Recognition of a YCII-related protein by an antibody Fv

The antibody fragment in this study covered a mostly helical surface of a bacterial YCII-related domain-containing protein. Aliphatic and aromatic side chains mingled there with polar and charged ones, and loop residues and a short stretch of strand completed the site. All structures and outcomes described here were computed, so even the plausible effects on binding remain unmeasured predictions.

Target sequence: MVPEKQLFIVVRRYGPPYDAERALEAQSEWEAHRVFMNALEAEGIVRLGGPLEGAGEVLLVFRAAEAEEIEQWLANDPWTRSGILSTTRIVPWNLRIGKIA

Starting Fv: VH: EVQLQESGPSLVKPSQTLSLTCSVTGDSITSDYWSWIRKFPGNKLEYMGYIDFNDRKLYHPSLKSRISITRDTSKNQYYLQLNSVTTEDTATYYCAREGYDYWGQGTSVTVSS VL: DIVLTQSPATLSVTPGDSVSLSCRASQSVVIFLHWYQQKSHESPRLLIKYANQLESGIPSRFSGSGSGTDFTLSINSVETEDFGMYFCQQGFFFPQTFGGGTKLEIK

Antibody residues are marked HC (heavy chain) or LC (light chain), and residues without a prefix belong to the target. Numbering is sequential along each chain. Each step introduced one or more mutations into the reference, the best design up to that point, and was judged against it. The starting Fv served as the first reference.

1. LC Gly91Thr left predicted affinity essentially unchanged. The glycine, in CDR-L3, had only grazed Phe36 and Asn76, and threonine did the same while also brushing Arg81. There appeared to be room for a small branched side chain, but it formed no firm interaction, and the glycine was retained.

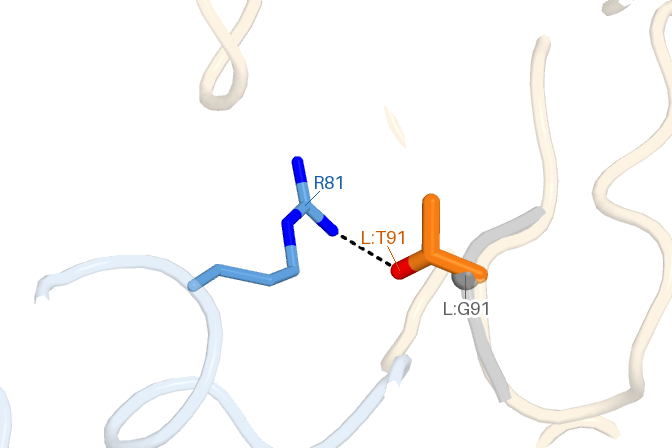
LC Gly91Thr near Arg81, with the old side chain in gray, the new one in orange and target residues in blue. Only one of the repeated predictions is pictured each time, with dashes for its possible hydrogen bonds; only those that persist from model to model count as bonds in the text.

2. With HC Arg56Leu + LC His34Gln + LC Lys49Tyr, predicted affinity fell. HC Arg56, in CDR-H2, had formed a salt bridge with Glu71 and a hydrogen bond to the backbone of Thr87. The framework residue LC Lys49 had paired with Glu29, while LC His34, in CDR-L1, had lain at the fringe of Arg81. None of the replacements held a steady contact, and LC Tyr50 also stopped resting against Glu29. Removing positive charges that faced glutamates was a likely cause, although the cost could not be divided among the mutations. The set was discarded.

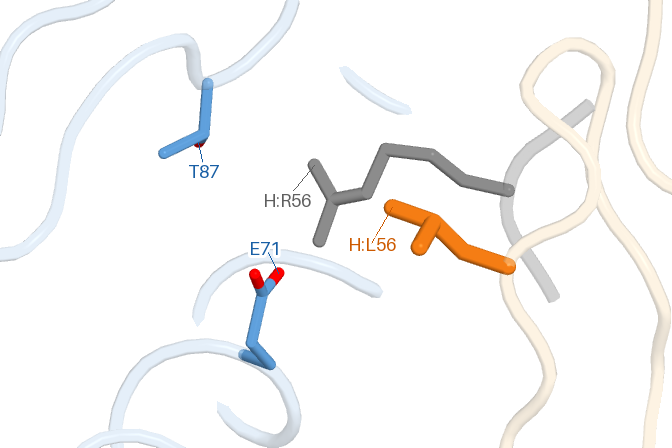
HC Arg56Leu, shown with Glu71 and Thr87.

3. LC Tyr50Asn lowered predicted affinity. This CDR-L2 tyrosine had hydrogen-bonded to Glu29 and lain against Glu29, Ala32 and Pro78, whereas asparagine made only glancing contact with Ala32. An amide can donate hydrogen bonds, but this one was presumably too short to reach the glutamate or to cover the surface beneath the ring. The tyrosine stayed.

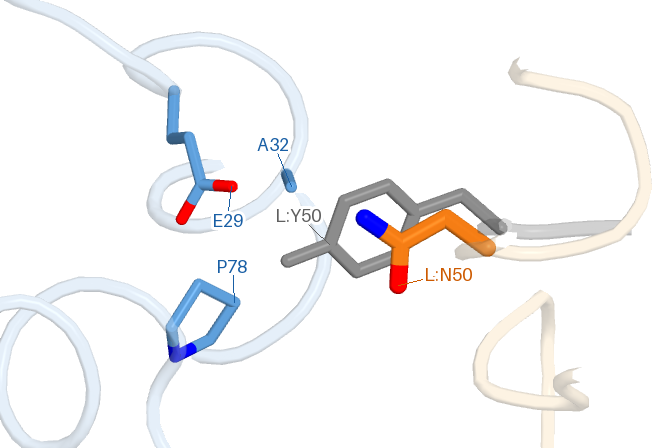
LC Tyr50Asn beside Glu29, Ala32 and Pro78.

4. HC Phe53Met + HC Arg56Tyr + HC Leu58Glu, all in CDR-H2, brought a steep fall in predicted affinity. HC Met53 sat against Gly83, as the phenylalanine had. HC Tyr56 leaned on Glu71 but replaced neither the salt bridge nor the hydrogen bond to Thr87. HC Glu58 gave up the leucine's contact with Gln72 and placed a carboxylate close to Glu68. Taking away a positive charge and adding a negative one beside these glutamates probably created an electrostatic mismatch. The reference did not change.

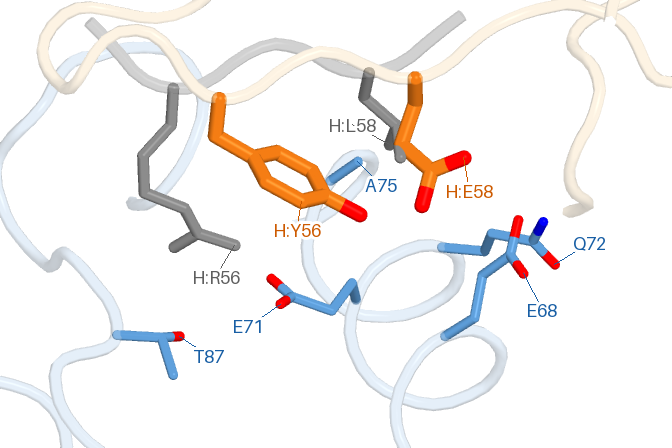
HC Leu58Glu and HC Arg56Tyr among Glu68, Glu71, Gln72, Ala75 and Thr87.

5. Predicted affinity dropped sharply with HC Leu58Met + LC Ile31Met + LC Phe32Met. HC Met58 extended to Glu71 as well as Gln72. In CDR-L1, LC Met31 preserved the contact with Val35, while LC Met32 still met Phe36 and Pro78 but lost Val35, which LC Val30 now touched. Nearby, LC Tyr50 lost both its hydrogen bond and its close contact with Glu29. Flexible methionines may have supported this region less well than the ring and branched side chains they replaced, but no single mutation could be blamed. None was kept.

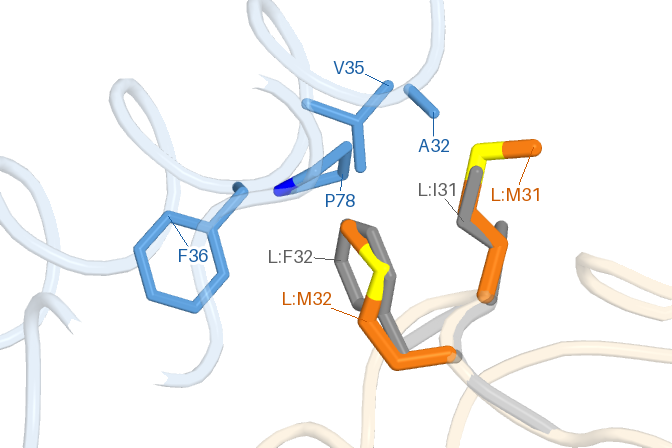
LC Phe32Met and LC Ile31Met, with Ala32, Val35, Phe36 and Pro78.

6. HC Phe53Met, made alone, raised predicted affinity. Both side chains rested on Gly83, so that contact did not explain the gain. Glycine leaves the backbone exposed, and a pliable thioether chain may have fitted this loop more comfortably than a rigid ring. The result also suggested that the loss in step 4 had come from the accompanying mutations. This variant became the reference.

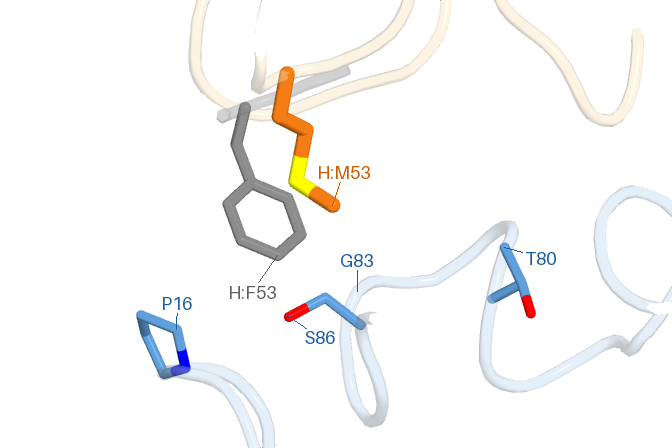
HC Phe53Met in the neighborhood of Pro16, Thr80, Gly83 and Ser86.

7. A fall in predicted affinity followed HC Tyr50Ile + HC Arg56Lys + LC Phe92Met. In CDR-H2, HC Ile50 lost the tyrosine's contact with Ala75. HC Lys56 formed a salt bridge with Glu71, where the arginine in the new reference only skimmed Glu71 and Thr87. In CDR-L3, LC Met92 kept the backbone hydrogen bond to Asn76 and the contacts with Phe36 and Ala39, but no longer reached Leu40 or Trp73. The lost nonpolar contacts seemed to outweigh the added ion pair, and the combination was dropped.

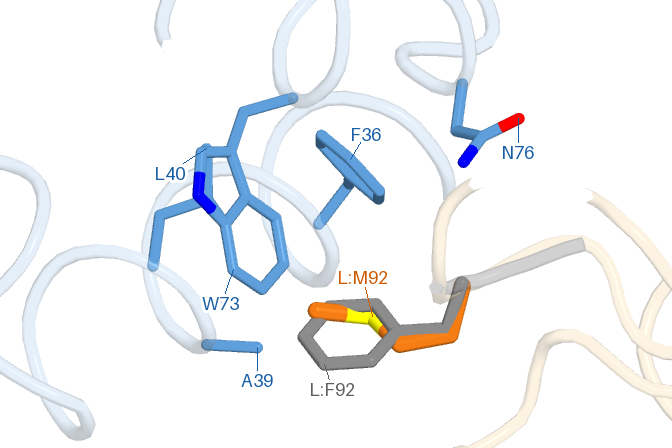
LC Phe92Met, shown with Phe36, Ala39, Leu40, Trp73 and Asn76.

8. LC Tyr50Met caused a large fall in predicted affinity. Methionine stayed against Ala32 but lost Pro78 and all interaction with Glu29, and the neighboring salt bridge from LC Lys49 to Glu29 disappeared too. A new hydrogen bond from HC Tyr33 to the Thr80 backbone did not compensate. The model thus left Glu29 without its antibody partners, which may explain the size of the loss. The mutation was rejected.

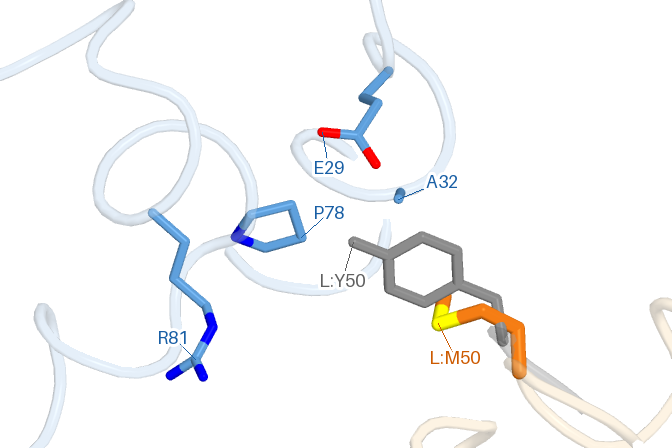
LC Tyr50Met near Glu29, Ala32, Pro78 and Arg81.

9. Predicted affinity also fell with LC Tyr50Val. The short, branched side chain made no lasting contact with the target, forfeiting the tyrosine's hydrogen bond to Glu29 and its coverage of Ala32 and Pro78. Valine nevertheless cost less than methionine had, so direct contact at this position could not alone account for the severity of each loss. The reference stood.

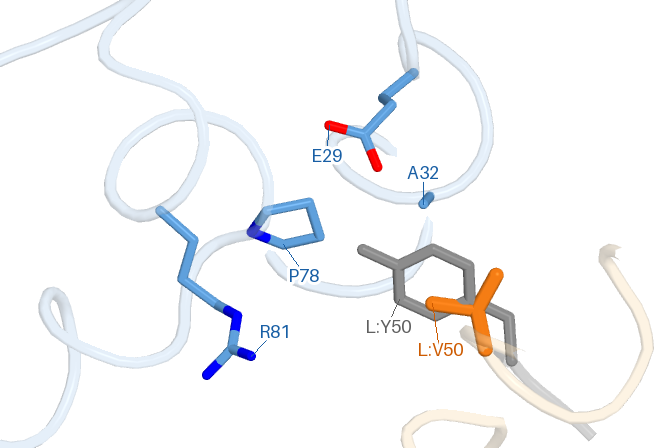
LC Tyr50Val, with Glu29, Ala32, Pro78 and Arg81 alongside.

10. LC Tyr50Phe reduced predicted affinity. The ring still lay against Glu29, Ala32 and Pro78, and only the hydrogen bond to Glu29 was missing. Because phenylalanine is tyrosine without its hydroxyl, this comparison pointed to a contribution from that group itself. Taken with steps 3, 8 and 9, it suggested that the site preferred a hydrogen-bond donor held at the reach of an aromatic ring. Tyrosine was again retained.

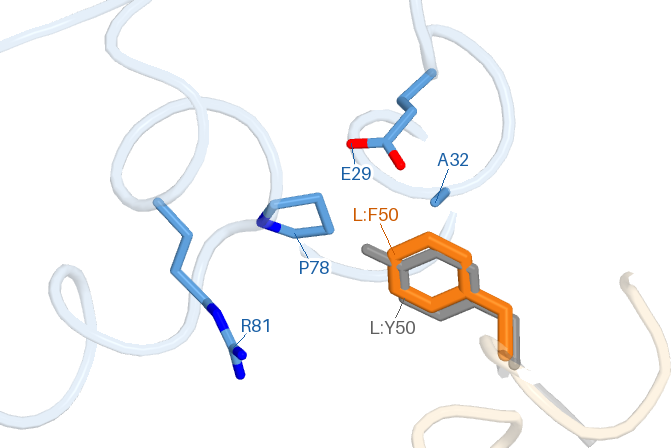
LC Tyr50Phe facing Glu29, Ala32, Pro78 and Arg81.

11. For HC Arg56Lys + HC Leu58Phe + LC Gly91His, predicted affinity fell markedly. Locally, each mutation added something. HC Lys56 lay along Glu71 and paired with its charge, HC Phe58 spanned Glu71 and Gln72, and LC His91 hydrogen-bonded to Asn76 and Arg81. Arg81 also gained close contact with LC His91 and HC Tyr33. However, the backbone hydrogen bond from LC Phe93 to Asn76 was lost, as was the salt bridge from LC Lys49 to Glu29. The added bulk may have shifted the Fv at the expense of existing interactions. These mutations were not carried forward.

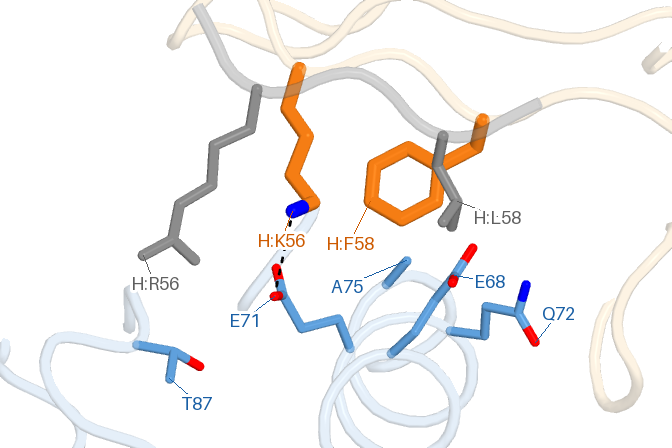
HC Leu58Phe and HC Arg56Lys, shown with Glu68, Glu71, Gln72, Ala75 and Thr87.

12. With HC Tyr33His + HC Asp55Gly + HC Tyr100Phe, predicted affinity rose. In CDR-H1, HC His33 kept the tyrosine's contact with Thr80 and added a hydrogen bond to that residue's backbone. Position 55 of CDR-H2 had no steady target contact before or after, and in CDR-H3, HC Phe100 gave up only a faint contact with Arg81. The new hydrogen bond was the most visible explanation, but glycine could have eased the loop's conformation, and no mutation was tested alone. All three entered the reference.

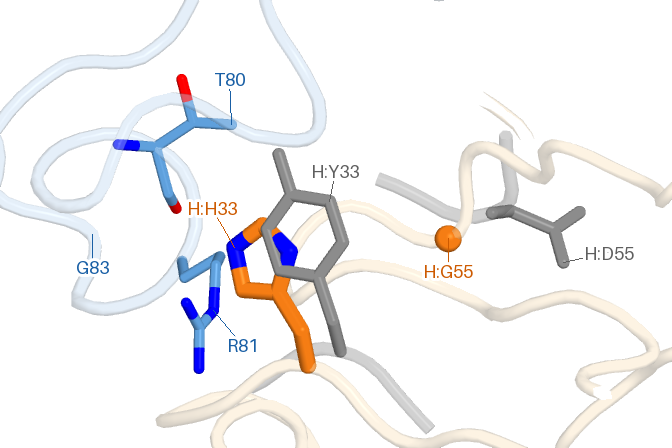
HC Tyr33His and HC Asp55Gly near Thr80, Arg81 and Gly83.

13. LC Gly91Arg made no appreciable difference to predicted affinity. In place of the glycine's marginal contacts with Phe36 and Asn76, arginine brought a positive charge close to Arg81. The long side chains may have been mobile enough to soften the repulsion. As in step 1, the position tolerated a substitution without benefiting, and glycine remained.

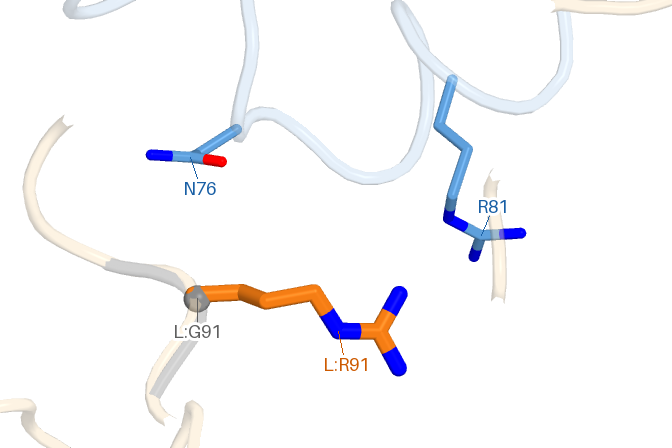
LC Gly91Arg beside Asn76 and Arg81.

14. HC Leu58Gln led to a fall in predicted affinity. Glutamine preserved the leucine's contact with Gln72 and even added a hydrogen bond to it, so the contacts offered no direct explanation. An amide must shed water to enter an interface, and the new bond may not have repaid that cost. Leucine was kept.

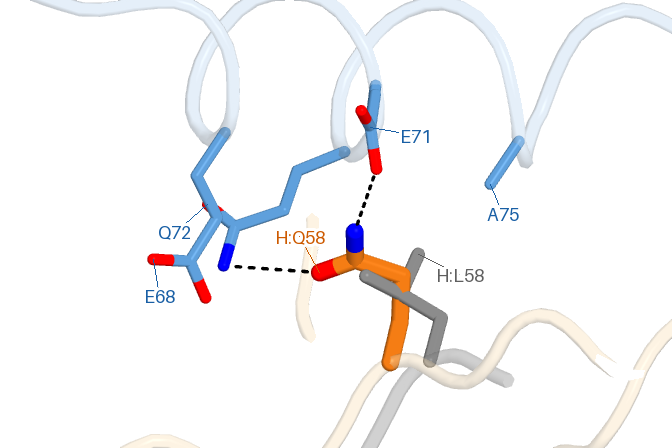
HC Leu58Gln, with Glu68, Glu71, Gln72 and Ala75.

15. Predicted affinity fell steeply with LC Phe94Ile. The CDR-L3 phenylalanine had rested on Gln72, and isoleucine touched both Gln72 and Trp73. Elsewhere, HC His33 gained a hydrogen bond to the Arg81 backbone, and HC Glu98 moved against Arg81. Yet the hydrogen bonds from the LC Phe93 backbone to Asn76 and from HC Arg56 to the Thr87 backbone were both lost. Exchanging a flat ring for a β-branched side chain may have altered the loop and tilted the Fv. The mutation was discarded.

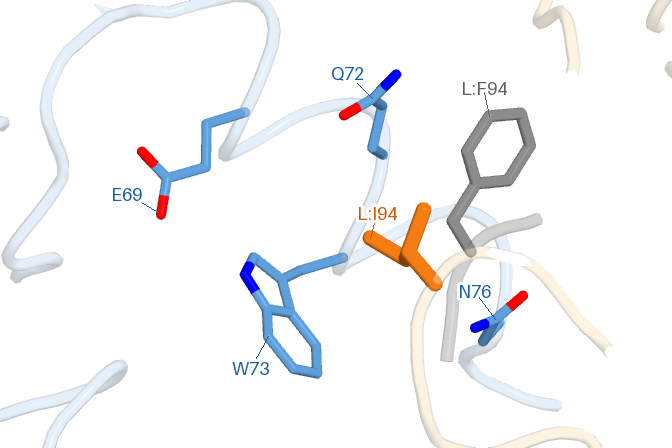
LC Phe94Ile among Glu69, Gln72, Trp73 and Asn76.

The best design overall was the reference established in step 12, carrying HC Tyr33His + HC Phe53Met + HC Asp55Gly + HC Tyr100Phe and an unchanged light chain. Its predicted affinity was far above that of the starting Fv, and its interface was modelled with confidence.

Final Fv: VH: EVQLQESGPSLVKPSQTLSLTCSVTGDSITSDHWSWIRKFPGNKLEYMGYIDMNGRKLYHPSLKSRISITRDTSKNQYYLQLNSVTTEDTATYYCAREGFDYWGQGTSVTVSS VL: DIVLTQSPATLSVTPGDSVSLSCRASQSVVIFLHWYQQKSHESPRLLIKYANQLESGIPSRFSGSGSGTDFTLSINSVETEDFGMYFCQQGFFFPQTFGGGTKLEIK

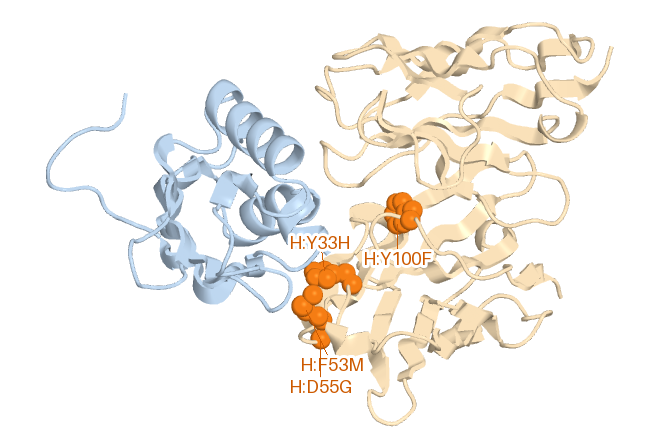
The final complex, with the target in pale blue, the Fv in pale orange and side chains that differ from the start as orange spheres.

The predictions favored an aromatic light-chain surface against this target's helices. The clearest preferences were for tyrosine at LC 50, with its hydroxyl available to Glu29, and for phenylalanine at LC 94, against Gln72. LC Phe92 and LC Phe93 covered Trp73 and hydrogen-bonded to Asn76 through their backbones, while LC Ile31, LC Phe32 and LC Phe92 shared the nonpolar patch around Val35 and Phe36. These residues seemed worth preserving, although none was varied alone. LC 91 accepted threonine or arginine without gain.

On the heavy chain, the predictions favored methionine over phenylalanine at HC 53, against Gly83, and leucine over glutamine at HC 58, against Gln72. Histidine at HC 33, bonded to the Thr80 backbone, was favored as part of a set with HC Gly55 and HC Phe100. HC Tyr50 on Ala75, HC Arg56 at the Thr87 backbone and HC Lys64 paired with Glu68 completed the interface. The changes to avoid, judging by these models, were removing the light chain's contacting rings, leaving Glu29 without a hydrogen-bond donor, placing negative charge near Glu68 and Glu71, and adding contacts at the expense of the backbone hydrogen bonds to Asn76.